A protein surface that mixes acidic, basic and nonpolar side chains poses a difficult chemical problem: a binder must cover the nonpolar patches while compensating each charge it removes from water. Such a site was examined here on a DUF1416 domain-containing protein from Actinomycetes, with an antibody Fv as the binder.

Target: MITGRVVDSSGATVGGAFVRLLDSSDEFTAEVVASATGDFRFFAAPGAWKVRALSSAGNGDAVVTPSGAGLHEVDIKVA

Starting Fv: VH: QVQLQQSGAELVKPGASVKLSCKASGYTFIIFEIYWVKQRPGQGLEWIGEIYPIFGNTNFNEKFKSKATLTVDKSSSTAYMQLSSLTSEDSAVYYCTRGGREDYWGQGTLVTVSA VL: DIQMTQSPASLSVSVGETVTITCRASENILNFFAWYQQKQGKSPQLLVYAGSNLLDGVPSRFSGSGSGTQYSLKINSLQSEDFGSYYCQHKLGYPYTFGGGTKLEIK

A model of the two together, with the target as the first chain:
């Protein structure tokens, strides 16, 4: 499981962002809307993934490489 | 079928600005980003930047950040790139392309900057 | 920025030969990587995505391989329609830089 929060450059949470899970081909595989506190989660197989947040406050992404079962945390800074 | 139709060739003078268009059809415009790519005659490809139509977010190669302005018109499914303060270095073919695995490319727009 | 070092810059080869084009990234790009073909006077076209996956419709004589920082495009039994320019690109993080290109010419 990939989880995290969308935050701005000050570290404040950003709610309501469109968060996408992208594979290494840049193919969109899932999308969620982050909670009011910026929380998101995805179920993903092991491998390399890009998590991308789009919001009116900005955009950002991060790469996460879950190696097995469990929680894999990644925060996304939007600017 | 997905298509990106670019505007026609431009012949412009140094110091001017030009606005290139890329009209998308055959898919839901707001789902995918639009990239812009520069190719000078006989040269390789340079990634200029991208725009996400849903909110207008942009990301640039720093080399082009002061040169190019990216916008969209969601109602016409059209992306735009404005190039400012043109010099001979800006003479090139400019492509728009859609993100995702099945990349689709416009036909390119030739910009010629001639004193 | 991630630099993409592509080699060779050009090749002169005959139909039927096998060629290999390489691309080295300045850091691990985790297969966020693609190969493009550009025939003279045309837009680039995607051949290989995610390091080794052929786009539908691409002839099986093309193959991509590699991981991490080293990626290769191999063309077995070259055909006359394969001449043109080839570019690698990474998409790990901004900017999504291209390699310098390989011009494949008939001998």
């Amino acid at each position: 499981m990939i989880t995290g929060r969308v935050v701005d450059s000050s570290g404040a949470t950003v709610g309501g962002a469109f968060v996408r899970l992208l594979d290494s081909s840049d193919e969109f595989t899932a999308e969620v809307v982050a909670s009011a506190t910026g929380d998101f989660r995805f179920f993903a197989a092991p491998g390399a993934w890009k998590v991308r947040a789009l919001s009116s406050a900005g955009n950002g992404d991060a790469v996460v490489t879950p190696s097995g079962a469990g929680l894999h945390e990644v925060d996304i800074k939007v600017a | 079928q997905v298509q990106l139709q670019q505007s026609g060739a431009e012949l412009v003078k140094p110091g001017a600005s030009v606005k290139l268009s890329c009209k998308a059809s055959g898919y839901t415009f707001i789902i995918f980003e639009i990239y812009w790519v520069k190719q000078r005659p006989g040269q390789g490809l340079e990634w200029i930047g991208e725009i996400y139509p849903i909110f207008g977010n942009t990301n640039f190669n720093e080399k082009f950040k002061s040169k190019a302005t990216l916008t969209v018109d969601k109602s016409s499914s059209t992306a735009y790139m404005q190039l400012s303060s043109l010099t001979s270095e800006d003479s090139a073919v400019y492509y728009c392309t859609r993100g995702g695995r099945e990349d689709y490319w416009g036909q390119g727009t030739l910009v010629t900057v001639s004193a | 920025d991630i630099q993409m070092t592509q080699s060779p810059a050009s090749l002169s080869v005959s139909v039927g030969e096998t060629v290999t084009i390489t691309c080295r990234a300045s850091e691990n790009i985790l297969n966020f990587f693609a190969w493009y073909q550009q025939k003279q006077g045309k837009s680039p076209q995607l051949l290989v995505y995610a390091g080794s996956n052929l786009l539908d419709g691409v002839p099986s004589r093309f193959s991509g391989s590699g991981s991490g920082t080293q990626y290769s495009l191999k063309i077995n039994s070259l055909q006359s329609e394969d001449f043109g320019s080839y570019y690698c690109q990474h998409k790990l993080g901004y900017p999504y830089t291209f390699g310098g290109g390989t011009k494949l010419e008939i001998k």

All structures and binding effects were model predictions, and experiments might show otherwise. Numbering is sequential along each chain; HC and LC mark the antibody's heavy and light chains, and unprefixed residues belong to the target. Each step mutated the baseline, the best design up to that point.

## Step 1: LC F32L + LC A50G

LC Phe32 lay against Asp23, Ser24, Ala48 and Lys50, and LC Ala50 against Ser24 and Ser25. Shrinking both was predicted to be severely damaging. No reliable bound structure emerged, although reduced packing around Ser24 was a plausible cause.

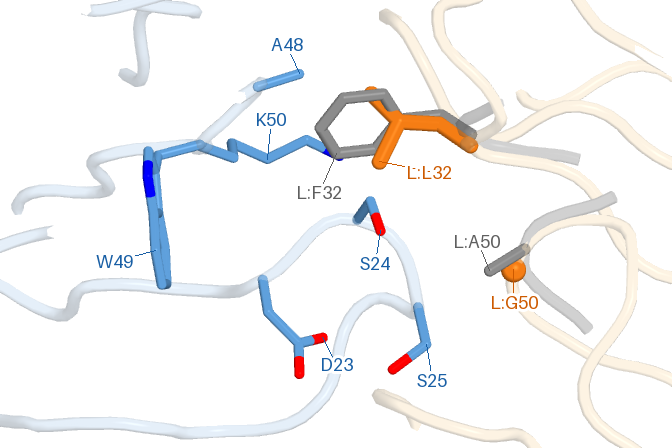
LC F32L + LC A50G near Ser24, Ser25 and Lys50, with old side chains gray, new ones orange and target residues blue. The close-ups each come from a single predicted structure, whose polar contacts are dashed; the description keeps to bonds found in a majority of the models.

## Step 2: HC R101K + LC F32N

HC Arg101 touched Ser25 and Glu27, along the loop that LC Phe32 also met. The variant ranked far worse and could not be placed with confidence. Since lysine preserved the charge, the loss of the guanidinium group or of the aromatic ring was the likelier explanation.

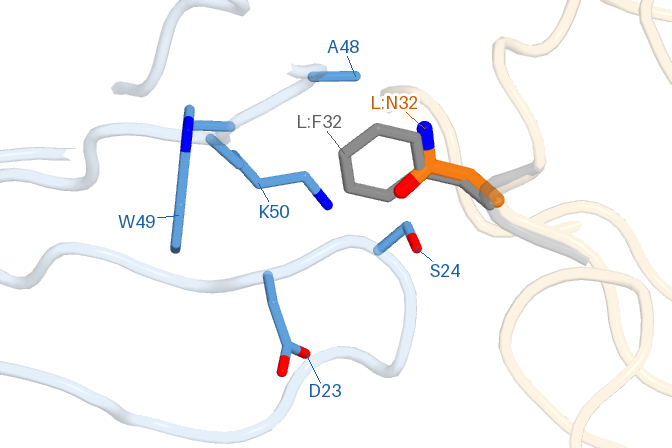
LC F32N overlaid on the baseline pose, beside Asp23, Ser24 and Lys50.

## Step 3: HC F55Y + HC N59Y

HC Phe55 covered Phe18, Leu54, Ser55 and Ser56, while HC Asn59 hydrogen-bonded to the target's Asn59. The two tyrosines came out behind in the prediction. Without a dependable pose, the cause remained unclear.

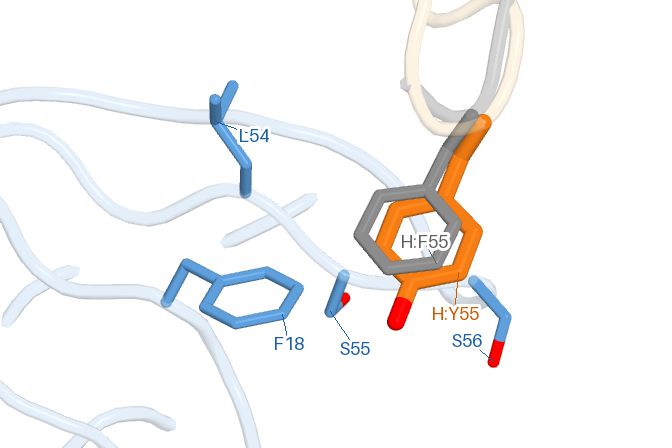
HC F55Y with Phe18, Leu54, Ser55 and Ser56.

## Step 4: HC N57S + HC G100Y + HC E102R + LC Y94L

HC Asn57 hydrogen-bonded to the Ser55 backbone and touched Asn59. HC Gly100 only grazed Ser25 and Asp26, as LC Tyr94 did Asn59 and Asp61, and HC Glu102 had no steady partner. The calculation strongly favored this combination, which became the baseline.

HC Ser57 kept the Ser55 bond, met Gly58 and added hydrogen bonds with Asn59. HC Tyr100 bonded to Arg20 and lay against Leu22, Asp26 and Phe28, while HC Arg102 formed a salt bridge with Glu27. LC Leu94 rested on Gly60 and Asp61, bonding to the latter through its backbone. Elsewhere, HC Glu33 paired with Arg20 and no longer sat near the like charge of Asp26, and HC Glu50 paired with Arg52. Fuller packing and better charge matching probably both contributed, but no single mutation could be credited.

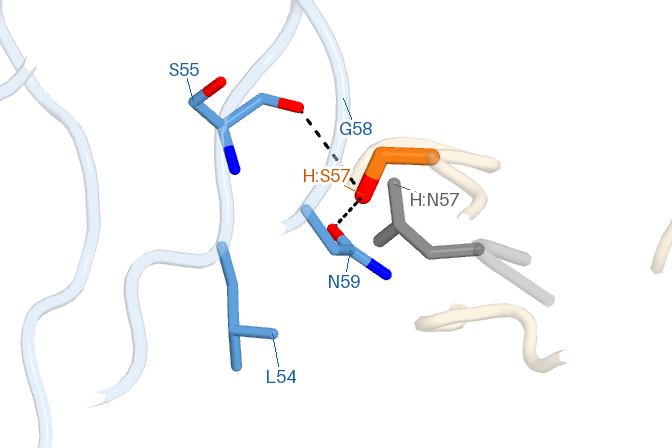
HC N57S with Ser55, Gly58 and Asn59.

## Step 5: HC Y100F + LC Y49N

HC Tyr100 engaged Arg20, Leu22, Asp26 and Phe28, and the framework residue LC Tyr49 touched Ser25. By the model, the mutant was much less likely to bind. HC Phe100 retained only Phe28, whereas LC Asn49 kept its contact and gained a bond to the Ser25 backbone. This suggested that the hydroxyl had anchored the HC Tyr100 ring, though losing the LC ring may also have mattered.

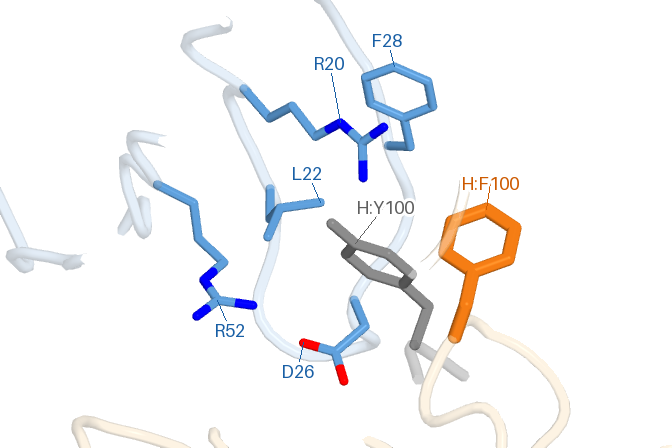
HC Y100F among Arg20, Leu22, Asp26 and Phe28.

## Step 6: HC I54N + LC L92W

HC Ile54 contacted Phe18, and LC Leu92 contacted Val63. The pair ranked better and was carried forward. HC Asn54 nearly lost Phe18, but LC Trp92 spread across Ala48, Val63 and Thr65. The broad indole probably covered enough surface to outweigh that loss.

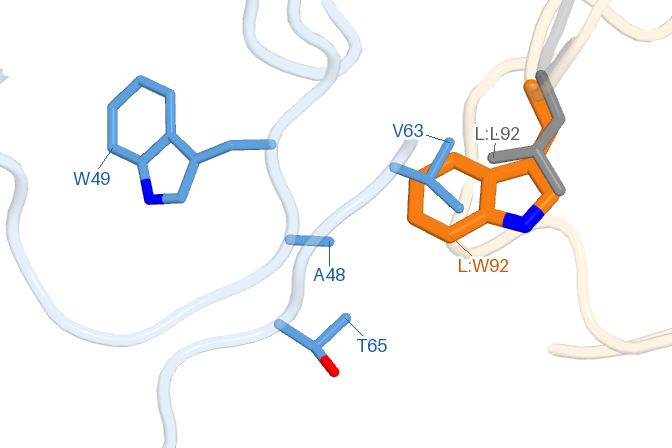
LC L92W with Ala48, Trp49, Val63 and Thr65.

## Step 7: LC Y49W + LC G93Y

LC Tyr49 rested on Ser25, while LC Gly93 scarcely reached Asp61. These mutations were predicted to be advantageous and joined the baseline. LC Trp49 stayed on Ser25, LC Tyr93 reached Val63, and HC Arg101 gained a hydrogen bond to the Ser25 backbone. Added nonpolar contact and a better-held loop could each account for the gain.

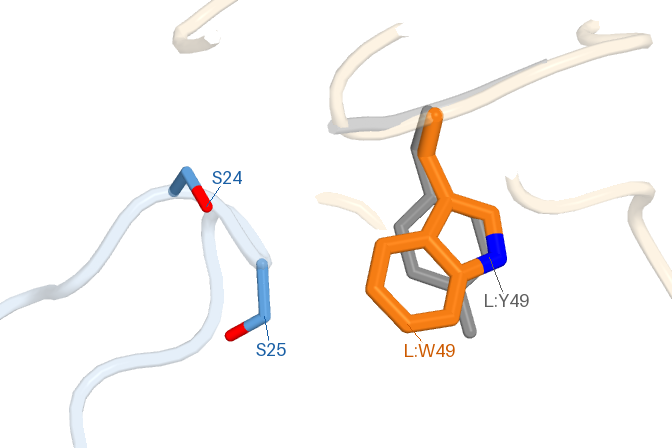
LC Y49W beside Ser24 and Ser25.

## Step 8: HC E50N + HC Y100K + HC R102H + LC W92Q

HC Glu50 and HC Arg102 formed salt bridges with Arg52 and Glu27, respectively. HC Tyr100 bonded to Arg20, and LC Trp92 covered Ala48, Trp49, Val63 and Thr65. The variant fell far behind in the prediction, with no trustworthy pose. Giving up two ion pairs and two rings, while putting a lysine near Arg20, offered several possible causes.

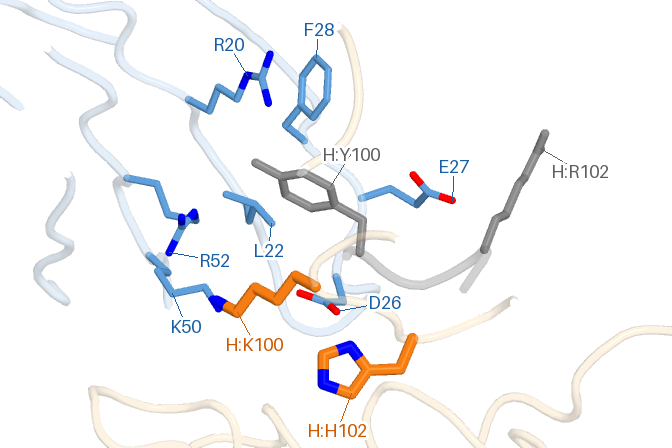
HC Y100K + HC R102H overlaid on the baseline pose, near Arg20, Asp26 and Glu27.

## Step 9: HC E50S + LC F32M

HC Glu50 engaged Arg52 and Asn59, and LC Phe32 now touched Asp23, Ser24, Ala48 and Trp49. Replacing them was strongly disfavored by the calculation. HC Ser50 hardly reached Arg52, LC Met32 contacted Ser24, Trp49 and Lys50, and HC Glu33 lost its bridge to Arg20. Poorer compensation of both target arginines was a likely cost.

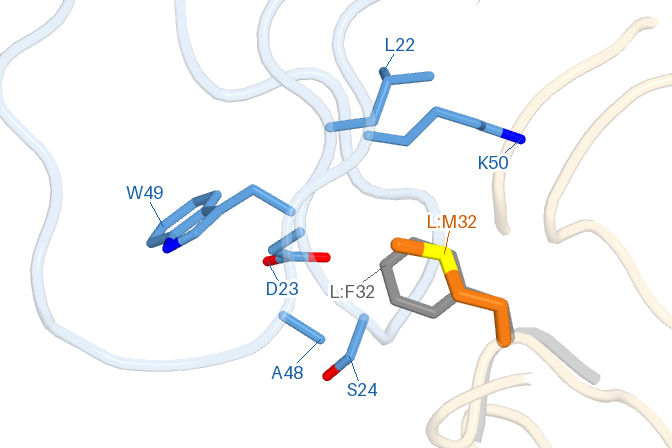
LC F32M with Ser24, Trp49 and Lys50.

## Step 10: HC N59D + HC R101V

HC Asn59 bonded to the backbone of the target's Asn59, while HC Arg101 ran along Ser25, Asp26 and Glu27. This design ranked much worse. HC Asp59 kept contact but no hydrogen bond. HC Val101 preserved the main-chain bond to Asp26, yet lost the Ser25 bond and the Glu27 salt bridge. A short, neutral side chain presumably suited this acidic loop poorly.

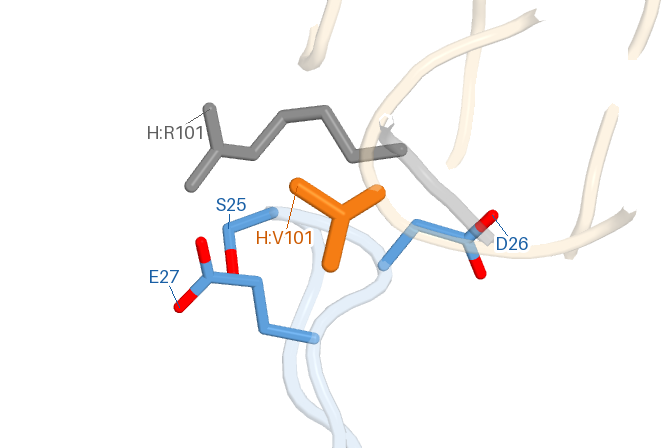
HC R101V alongside Ser25, Asp26 and Glu27.

## Step 11: HC F55Q + HC T58R + HC N59W + LC L30N

HC Phe55 covered Phe18, Leu54 and Ser55; HC Thr58 and HC Asn59 bonded to the Asn59 backbone; and LC Leu30 touched Ala48. The model judged the mutant less likely to bind. HC Gln55 kept only Phe18 and HC Trp59 made contact without a hydrogen bond, while HC Arg58 and LC Asn30 preserved the earlier contacts. Thinner packing may have been responsible, together with the loss of the bridge between HC Arg102 and Glu27.

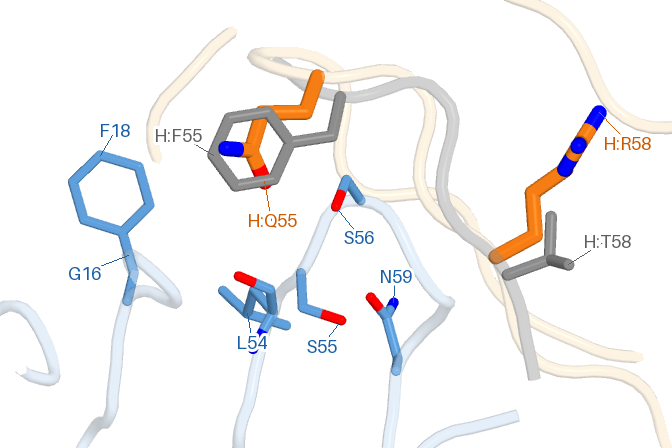
HC F55Q + HC T58R near Phe18, Leu54 and Asn59.

## Step 12: HC E33M + LC K91Q

HC Glu33 bridged both Arg20 and Arg52, and LC Lys91 paired with Asp26. Neutralizing the two was predicted to be highly damaging. HC Met33 still touched Leu54 and LC Gln91 kept its backbone bond to Lys50, but the salt bridges vanished. Similar bulk apparently could not substitute for charge.

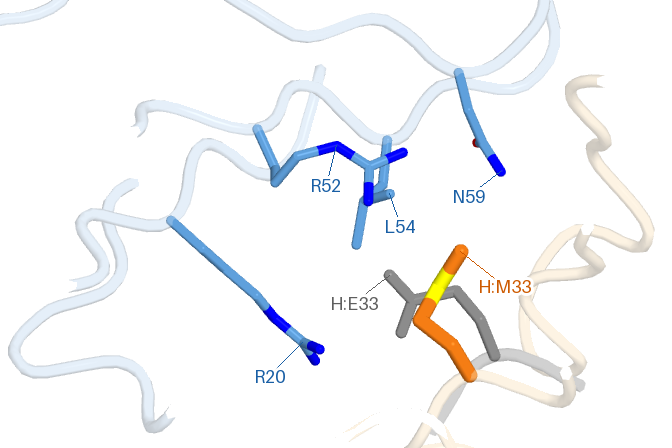
HC E33M with Arg20, Arg52 and Leu54.

## Step 13: HC S57R + HC R101Y + LC L30A + LC Y93I

HC Ser57 fitted against Ser55, Gly58 and Asn59, and HC Arg101 held the acidic loop. LC Leu30 touched Ala48, and LC Tyr93 touched Val63. The combination ranked far below the baseline and yielded no convincing complex. Crowding by HC Arg57 and a weaker hold on the loop were possible but unconfirmed reasons.

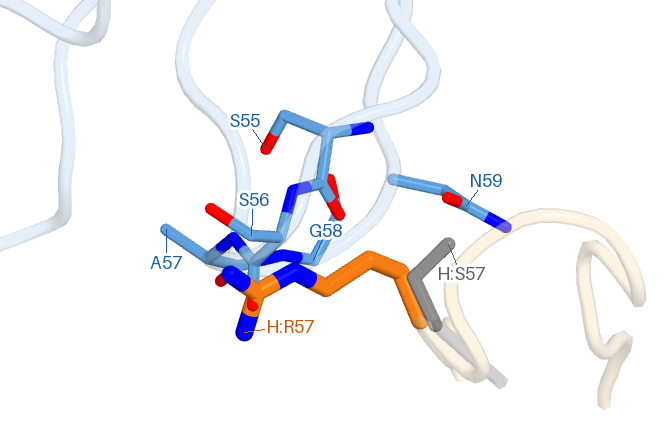
HC S57R overlaid on the baseline pose, beside Ser55, Gly58 and Asn59.

## Step 14: HC N59S + LC Y96R

HC Asn59 bonded to the Asn59 backbone, and LC Tyr96 to Lys50, Arg52 and Asp61. Predicted binding became much less likely. HC Ser59 lost the hydrogen bond, and LC Arg96 paired with Asp61 but sat close to Lys50 and Arg52. Repulsion probably outweighed the new bridge, whereas a neutral hydroxyl could serve partners of either charge.

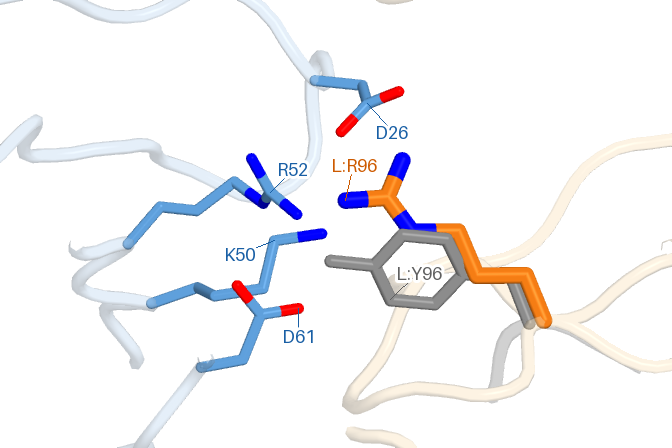
LC Y96R among Lys50, Arg52 and Asp61.

## Step 15: HC E33V + HC Y52R + LC L30F + LC W92F

HC Glu33 paired with Arg20 and Arg52, HC Tyr52 lay on Phe18 and Leu54, and LC Leu30 and LC Trp92 shared the patch around Ala48. The calculation heavily disfavored this set and left its pose uncertain. Removing an acid and adding a base near the target arginines may have upset the charge balance.

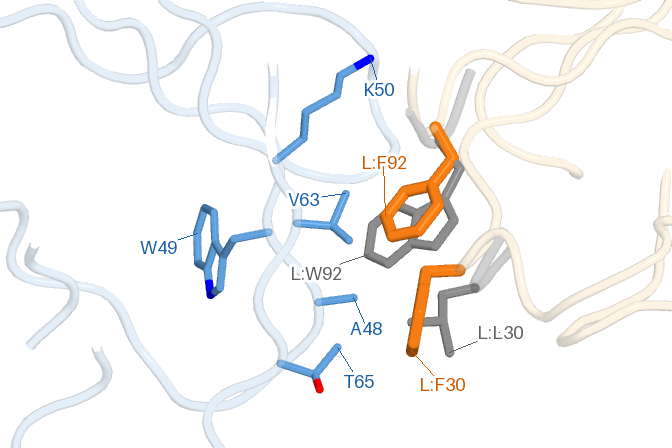
LC W92F + LC L30F overlaid on the baseline pose, near Ala48, Val63 and Thr65.

## Step 16: HC Y100L + LC F32W

HC Tyr100 spanned Arg20, Leu22, Asp26 and Phe28, and LC Phe32 met Asp23, Ser24, Ala48 and Trp49. The pair came out far behind in the prediction. LC Trp32 exchanged Ala48 for Leu22 and Lys50, but HC Leu100 merely brushed Leu22 and Asp26, and HC Arg102 lost its salt bridge. As in step 5, the missing tyrosine bond to Arg20 was a likely contributor.

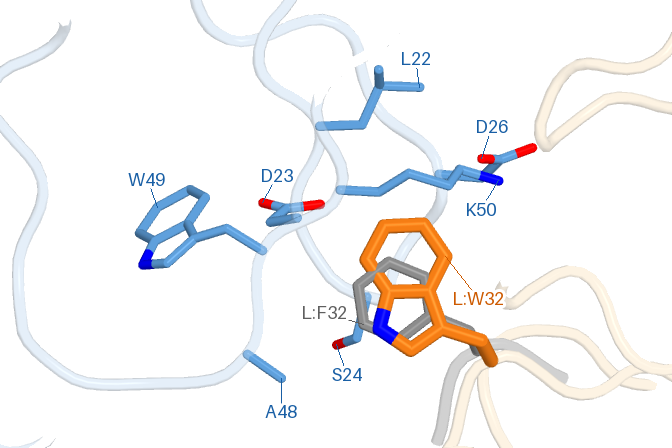
LC F32W with Leu22, Ser24, Trp49 and Lys50.

## What the predictions favored

The best design arose in step 7 and ranked far better than the start, with a confidently predicted interface. It carried HC I54N + HC N57S + HC G100Y + HC E102R + LC Y49W + LC L92W + LC G93Y + LC Y94L.

Final Fv: VH: QVQLQQSGAELVKPGASVKLSCKASGYTFIIFEIYWVKQRPGQGLEWIGEIYPNFGSTNFNEKFKSKATLTVDKSSSTAYMQLSSLTSEDSAVYYCTRGYRRDYWGQGTLVTVSA VL: DIQMTQSPASLSVSVGETVTITCRASENILNFFAWYQQKQGKSPQLLVWAGSNLLDGVPSRFSGSGSGTQYSLKINSLQSEDFGSYYCQHKWYLPYTFGGGTKLEIK

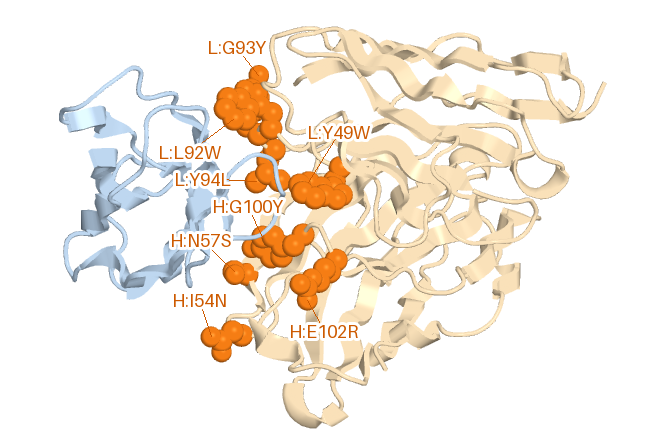
The final complex, with the target pale blue, the binder pale orange and mutated side chains as orange spheres.

Because mutations always came in groups, preferences at single positions remained inferences. The predictions favored locally matched charges: HC Glu33 and HC Glu50 facing the target arginines, and HC Arg101, HC Arg102 and LC Lys91 facing the loop bearing Asp26 and Glu27. Tyrosine suited places needing a hydrogen-bonding ring, with HC Tyr100 at Arg20 and LC Tyr96 amid Lys50, Arg52 and Asp61.

Around these, the model preferred aromatic cover from HC Tyr52 and HC Phe55 over Phe18 and Leu54, LC Phe32 by Ser24, and LC Trp92 and LC Tyr93 over Val63, with compact, polar HC Ser57 and HC Asn59 at the target's Asn59. It disfavored designs that neutralized salt bridges, put positive charge beside the target's basic residues, or replaced HC Tyr100 or LC Phe32, even with another aromatic residue.